The starting design is a 93-residue minibinder that lays two helices and their connecting loop against a YgjP-like metallopeptidase domain-containing protein from the Parcubacteria group.

Target: MNMKRRKRFCNSYKELAINFADNRIKYFNSFYNFKINRIAIKNTSTRWGSCSSKKNLNFNYKIIFLKPKLADYLIVHELCHLGELNHSKRFWALVKQTIPDYGIINKELRRIPVKNV

Starting design: NEEEESEEIKEELHEILLNLDGWDLEEKLFKKAVVMIMKVQMALEESENNDPKKNKKVRKIAKKLLKVLRRLKKGGDQEEGEEEIEELEEELQ

Predicted starting complex, target first:
Amino acid sequence: MNMKRRKRFCNSYKELAINFADNRIKYFNSFYNFKINRIAIKNTSTRWGSCSSKKNLNFNYKIIFLKPKLADYLIVHELCHLGELNHSKRFWALVKQTIPDYGIINKELRRIPVKNV
Amino acid sequence: NEEEESEEIKEELHEILLNLDGWDLEEKLFKKAVVMIMKVQMALEESENNDPKKNKKVRKIAKKLLKVLRRLKKGGDQEEGEEEIEELEEELQ
């Protein structure tokens, strides 16, 4: 089992993660202008992020440990679900607007399970 | 070459970030170090393809940051390290 256990999970990592997510969402959403209901930080062993039909964005606190390109792709991926919930051609067209090399980045991210970070 | 140097700096900073929570750092210093590592990594990524002069400046800041972090890992003075990181953050602006 390759689970990594963090020593300082609690408030410090959540604070750092929400500040990071807010900053990157503000930057990327300037290109999309989506309405966002809320942004929250989660600690799950399986998911990097999610977007609900109520326009809630959730990100794993571990996004702060990803390389910058991977973290930004995650942000844009969930942000673009505000425009298209399915992984349709329309969804990927939205992602491509700010992350033109998303295919390579997505493949790299799929090799990094949350539990291993 | 400059691209290889930039990649080596990014990899070492990333490795430190992954392990920093295990260092015996005061909480304030820990937070400043994480923020500064993240800022420097982002600045390296943004500058390396389109602003060689800025990339060179950021690489110099990153090397100074690495020296501070390596000293802190070995048990260096934490108040001094905090001040050095604050000075580097101002230099990055």

The binder's first helix runs past target F65 and K67, and its loop meets target R8. Its second helix crosses target Y13, L16, F20 and I64 on the way to P68. All structures and outcomes here are computed rather than measured, so real binding may differ. Each mutant is made from, and compared with, the best design so far.

## Tyrosine at 38

Problem: Binder M38, in the second helix, rests against target F20 and I64. What is the predicted effect on binding of M to Y at position 38?

Solution: Negative. The mutant cannot be placed reliably on the target. A rigid ring may fit this hydrophobic patch less well than flexible methionine.

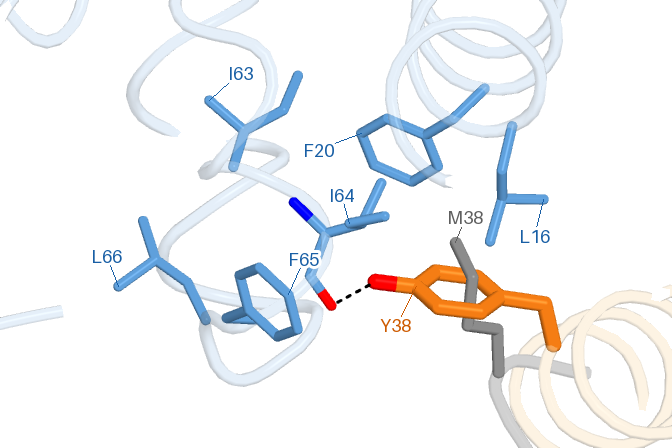
M to Y at position 38, with the old side chain gray, the new one orange and target residues, including F20 and I64, blue. Dashes in these pictures mark polar contacts in a single prediction; the text follows the consensus of the predictions, so the two can differ.

## Alanine at 17

Problem: Binder L17, in the first helix, leans on target F65. Is L to A at position 17 predicted to strengthen or weaken binding?

Solution: To weaken it greatly. No trustworthy bound arrangement emerges, and alanine is probably too short to cover the aromatic ring.

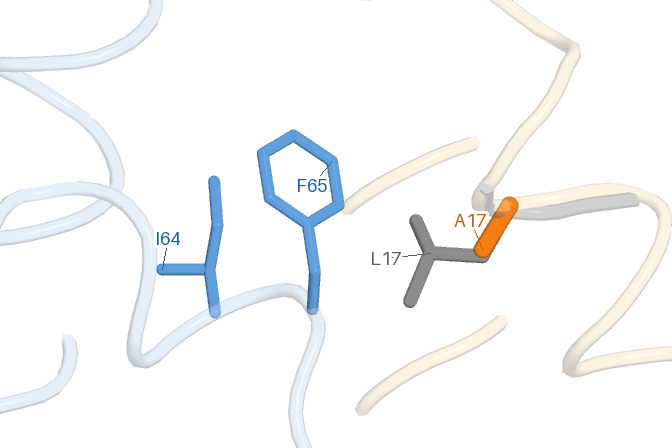
L to A at position 17, overlaid on the earlier pose beside target I64 and F65.

## Aspartate at 25

Problem: Binder L25, in the loop, hydrogen-bonds through its backbone to target R8. Might L to D at position 25 be expected to bind more poorly?

Solution: Yes, much poorer binding is expected. The mutant's placement is uncertain, so contacts cannot say why. Leucine may help hold the loop in shape.

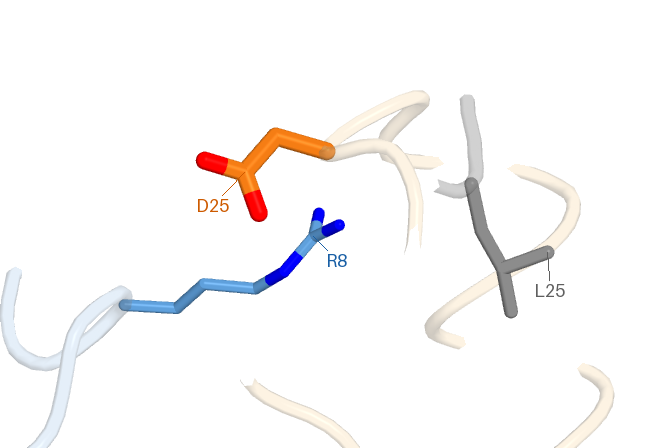
L to D at position 25, overlaid on the earlier pose beside target R8.

## Tyrosine at 42

Problem: Binder M42, in the second helix, touches target R24 and P68. True or false: M to Y at position 42 strengthens predicted binding.

Solution: True, it improves greatly, and the swap is carried forward. Tyrosine keeps both partners, reaches target F20 and hydrogen-bonds to target D72, while binder K31 picks up target L16. The ring seems to fill a broad site, bringing its hydroxyl to the polar edge.

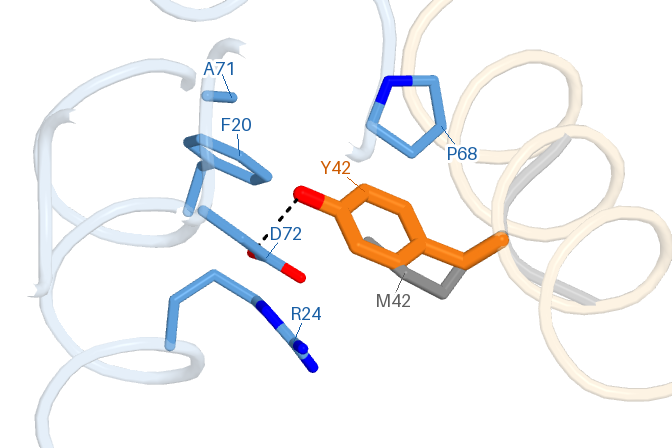
M to Y at position 42, among target F20, R24, P68 and D72.

## Tyrosine at 34

Problem: Binder V34, in the second helix, sits against target L16. Would dropping V to Y at position 34 mean missing a better binder?

Solution: No, drop it; predicted binding declines sharply. Tyrosine keeps target L16 and hydrogen-bonds to the backbone of I64, but binder M38 loses target F20 and I64. Despite gains elsewhere, the ring apparently crowds out a useful neighbour.

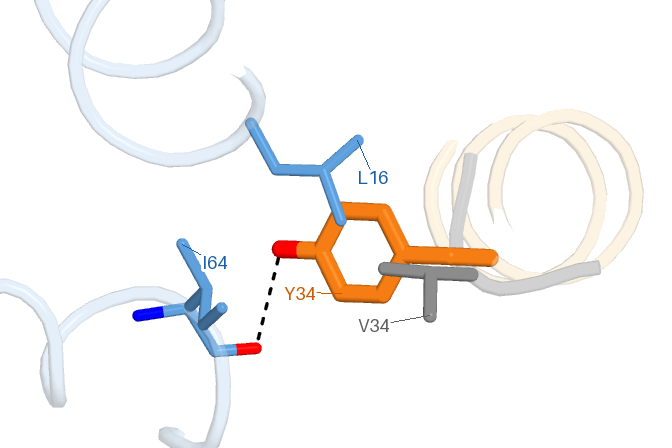
V to Y at position 34, with target L16 and I64.

## Methionine at 17

Problem: Binder L17 lies against target F65. With L to M at position 17, would the binder hold on more firmly?

Solution: No, less firmly, by prediction. Methionine still meets target F65, but binder H14 and L18 lose their contacts with that residue. Leucine's branched shape may seat this whole stretch of helix better.

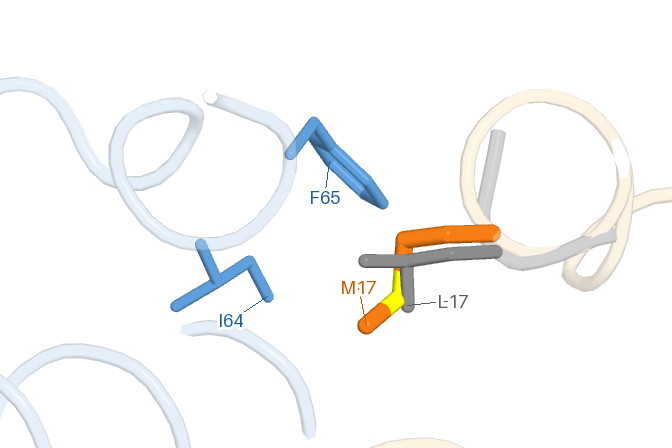
L to M at position 17, with target I64 and F65.

## Tyrosine at 22

Problem: Binder G22, ending the first helix, only grazes target K7. What is the expected effect on binding of G to Y at position 22?

Solution: Neutral, so glycine stays. Tyrosine reaches target K4, a contact perhaps too exposed to matter.

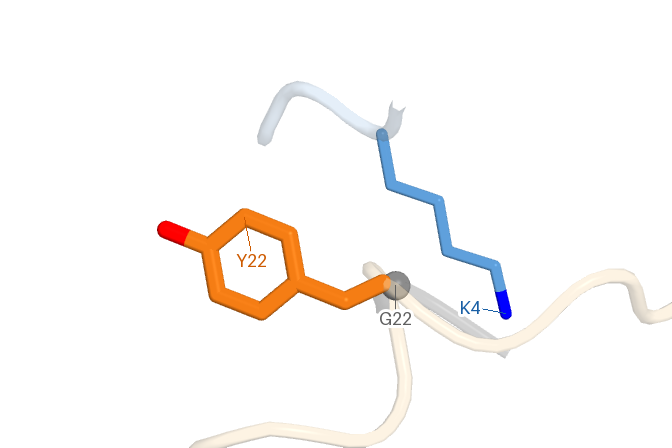
G to Y at position 22, with target K4.

## Methionine at 45

Problem: Binder E45, in the second helix, touches target P68. Is E to M at position 45 predicted to strengthen or weaken binding?

Solution: To strengthen it, and M45 joins Y42 in the best design so far. Methionine covers target P68 and K69, and binder Y42 gains a hydrogen bond to the P68 backbone. A nonpolar chain plausibly suits the proline ring and lysine's hydrocarbon stem better than a carboxylate does.

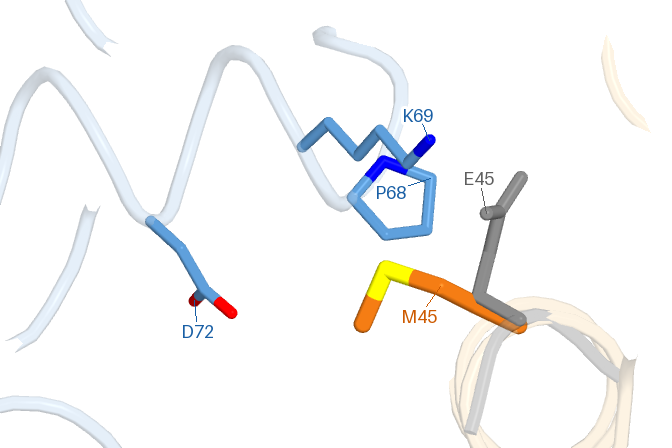
E to M at position 45, with target P68, K69 and D72.

## Tryptophan at 34

Problem: Binder V34 contacts only target L16. Might V to W at position 34 be expected to bind more poorly?

Solution: Yes, poorer binding is expected. Tryptophan adds target F20 and I64, but binder L18 loses target R6 and F65, and binder D21 loses its backbone bond to target R8. Bulk here may lever the first helix away.

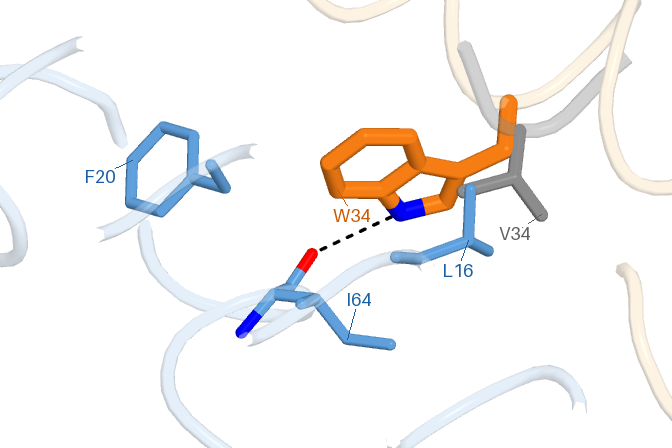
V to W at position 34, with target L16, F20 and I64.

## Arginine at 46

Problem: Binder E46, in the second helix, just brushes target R24. True or false: E to R at position 46 strengthens binding.

Solution: False; predicted binding gets much weaker. Arginine finds no lasting partner, and binder D21 and E27 lose contacts. Placing a positive charge near target R24 probably turns attraction into repulsion.

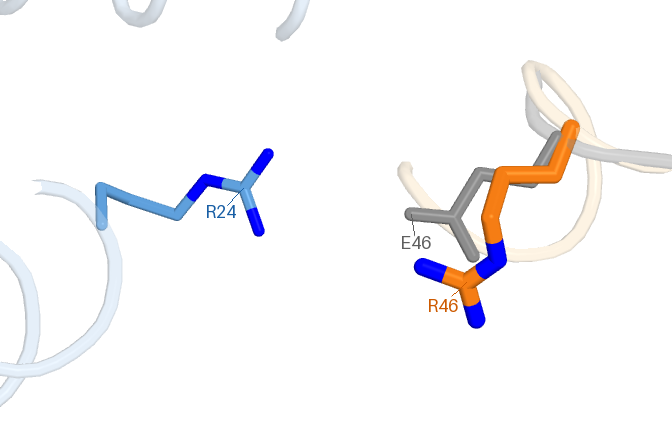
E to R at position 46, with target R24.

## Phenylalanine at 23

Problem: Binder W23, in the loop, makes a backbone hydrogen bond to target R8. Would skipping W to F at position 23 mean missing a better binder?

Solution: No, it is predicted to bind about the same, and tryptophan stays. That bond disappears, as do binder D21's links to target R6 and R8. The contacts do not explain why this costs so little.

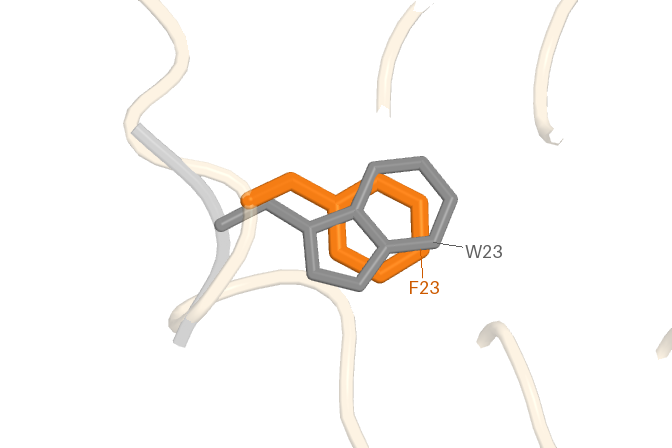
W to F at position 23, with no target residue near enough to draw.

## Tryptophan at 18

Problem: Binder L18, in the first helix, touches target F65 and bonds through its backbone to target R6. Would L to W at position 18 give a firmer hold?

Solution: No, the modelled hold is far weaker. The backbone bond survives, but tryptophan meets target V117 instead of F65, suggesting it is too large for leucine's place.

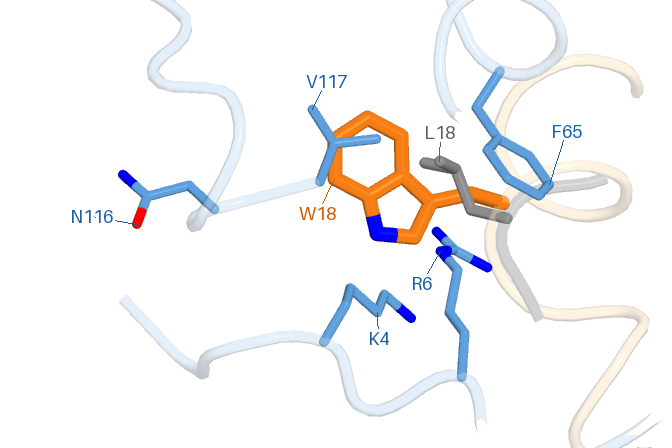
L to W at position 18, with target R6, F65 and V117.

## Leucine at 41

Problem: Binder Q41, in the second helix, rests on target P68. What is the predicted effect on binding of Q to L at position 41?

Solution: Strongly negative. Leucine still touches the proline, while distant binder residues D21 and F30 shift from target F9 toward R8. Nothing in the local contacts accounts for so large a loss.

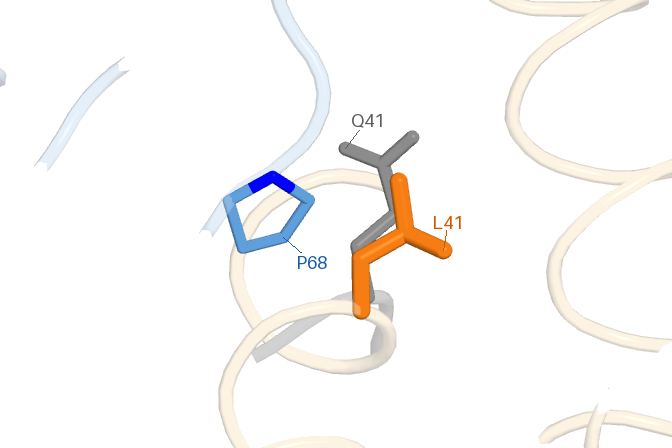
Q to L at position 41, with target P68.

## Glycine at 38

Problem: Binder M38 spans target F20 and I64. Is M to G at position 38 predicted to strengthen or weaken binding?

Solution: To weaken it severely. Both contacts vanish, along with several made by binder D21. Glycine likely leaves a cavity and may loosen the helix.

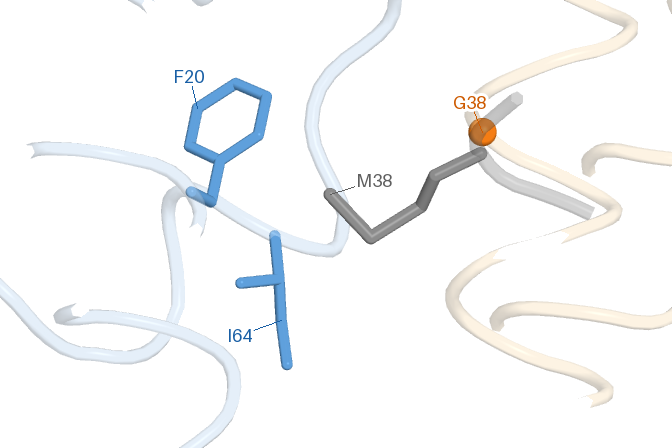
M to G at position 38, with target F20 and I64.

## Arginine at 30

Problem: Binder F30, in the second helix, now nestles against target F9 and Y13. Might F to R at position 30 be expected to bind more poorly?

Solution: Yes, far poorer binding is expected. Arginine hydrogen-bonds to target S12 and Y13, but the aromatic packing goes, and binder L18 and D21 lose contacts. The new polar bonds seem a poor trade for a buried ring.

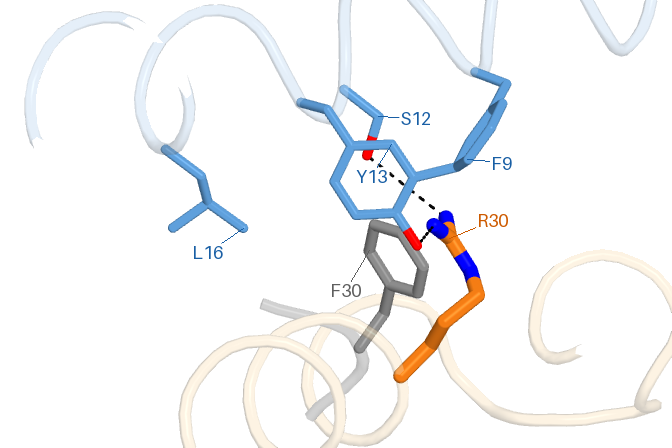
F to R at position 30, with target F9, S12, Y13 and L16.

## Threonine at 11

Problem: Binder E11, in the first helix, forms a salt bridge with target K67. True or false: E to T at position 11 strengthens binding.

Solution: False; computed binding is essentially unchanged, and glutamate stays. Threonine makes no persistent contact, so the bridge probably adds little, as is common for charge pairs exposed to water.

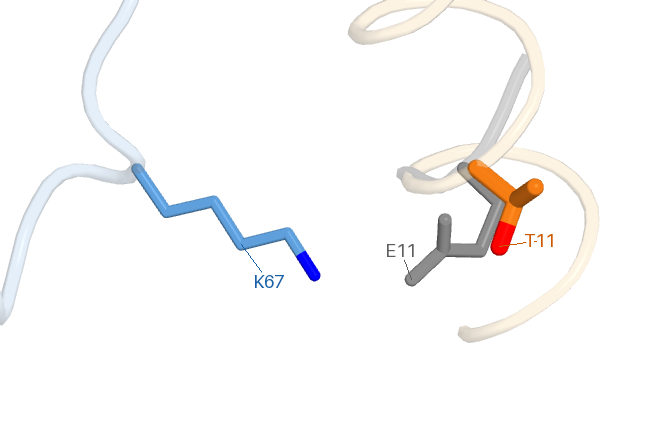
E to T at position 11, with target K67.

## Methionine at 42

Problem: Binder Y42 touches target F20, R24, P68 and D72, hydrogen-bonding to the last two. Would dropping Y to M at position 42 mean missing a better binder?

Solution: No; predicted binding falls steeply. Even with binder M45 present, the mutant has no dependable placement, which suggests that tyrosine anchors this end of the interface.

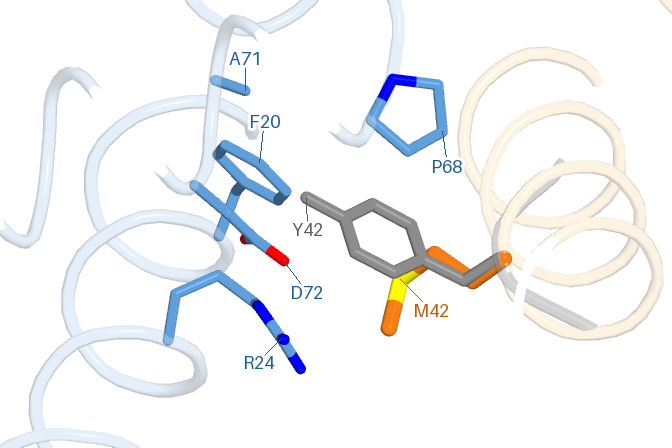
Y to M at position 42, overlaid on the earlier pose among target F20, R24, P68 and D72.

## Phenylalanine at 42

Problem: Binder Y42 hydrogen-bonds to target D72 and the P68 backbone. With Y to F at position 42, would the binder hold on more firmly?

Solution: No, it is expected to hold less firmly. The ring keeps its packing partners, but both hydrogen bonds go. The loss is milder than with methionine, implying that ring and hydroxyl each contribute.

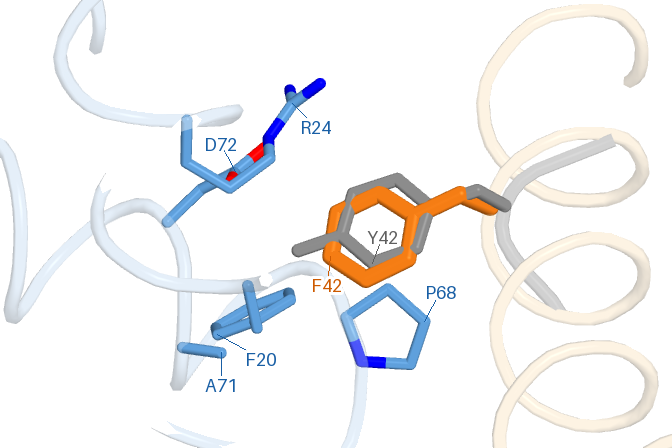
Y to F at position 42, with target F20, R24, P68 and D72.

## Glutamate at 21

Problem: Binder D21, in the first helix, forms a salt bridge with target R6, hydrogen-bonds to R8 and Y13, and touches F9. What is the predicted effect on binding of D to E at position 21?

Solution: Neutral, so aspartate stays. Glutamate gives up the bridge and target F9 but keeps the hydrogen bonds and adds others to the backbone of target K7 and R8. Gains and losses appear to cancel.

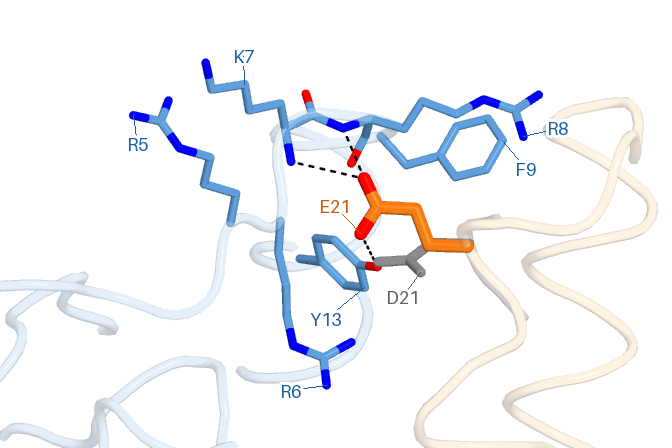
D to E at position 21, with target R6, K7, R8, F9 and Y13.

## What the target wants

The best design overall carries M to Y at position 42 and E to M at position 45. It is predicted to bind far better than the start, with a confidently modelled interface.

Final design: NEEEESEEIKEELHEILLNLDGWDLEEKLFKKAVVMIMKVQYALMESENNDPKKNKKVRKIAKKLLKVLRRLKKGGDQEEGEEEIEELEEELQ

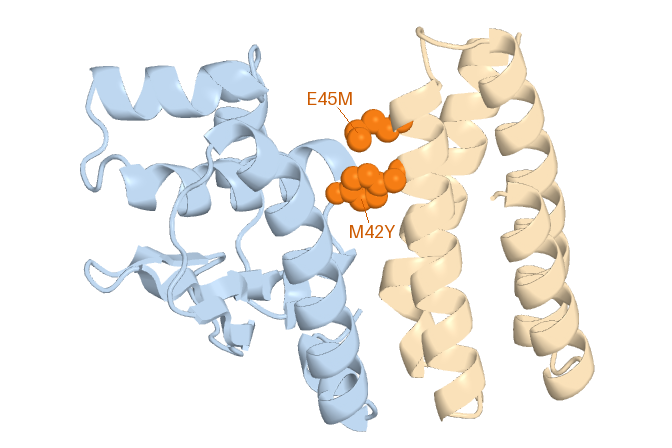
The final complex, with the target pale blue, the binder pale orange and the changed side chains, Y42 and M45, as orange spheres.

The predictions favor tyrosine at binder position 42, where it both packs and hydrogen-bonds among target F20, R24, P68 and D72, and methionine at 45 over target P68 and K69. Elsewhere they favor hydrophobic side chains of matching size: binder L17 and L18 on target F65, binder F30 against target F9 and Y13, the small binder V34 on target L16, and binder M38 across target F20 and I64.

Binder position 21 accepts either acidic residue, and positions 11, 22 and 23 tolerate the swaps tried. Binder L25 and Q41 are best kept, though the reasons are unclear. The predictions argue against large rings at binder positions 18, 34 and 38, tiny side chains at 17 and 38, and arginine at 30 or 46.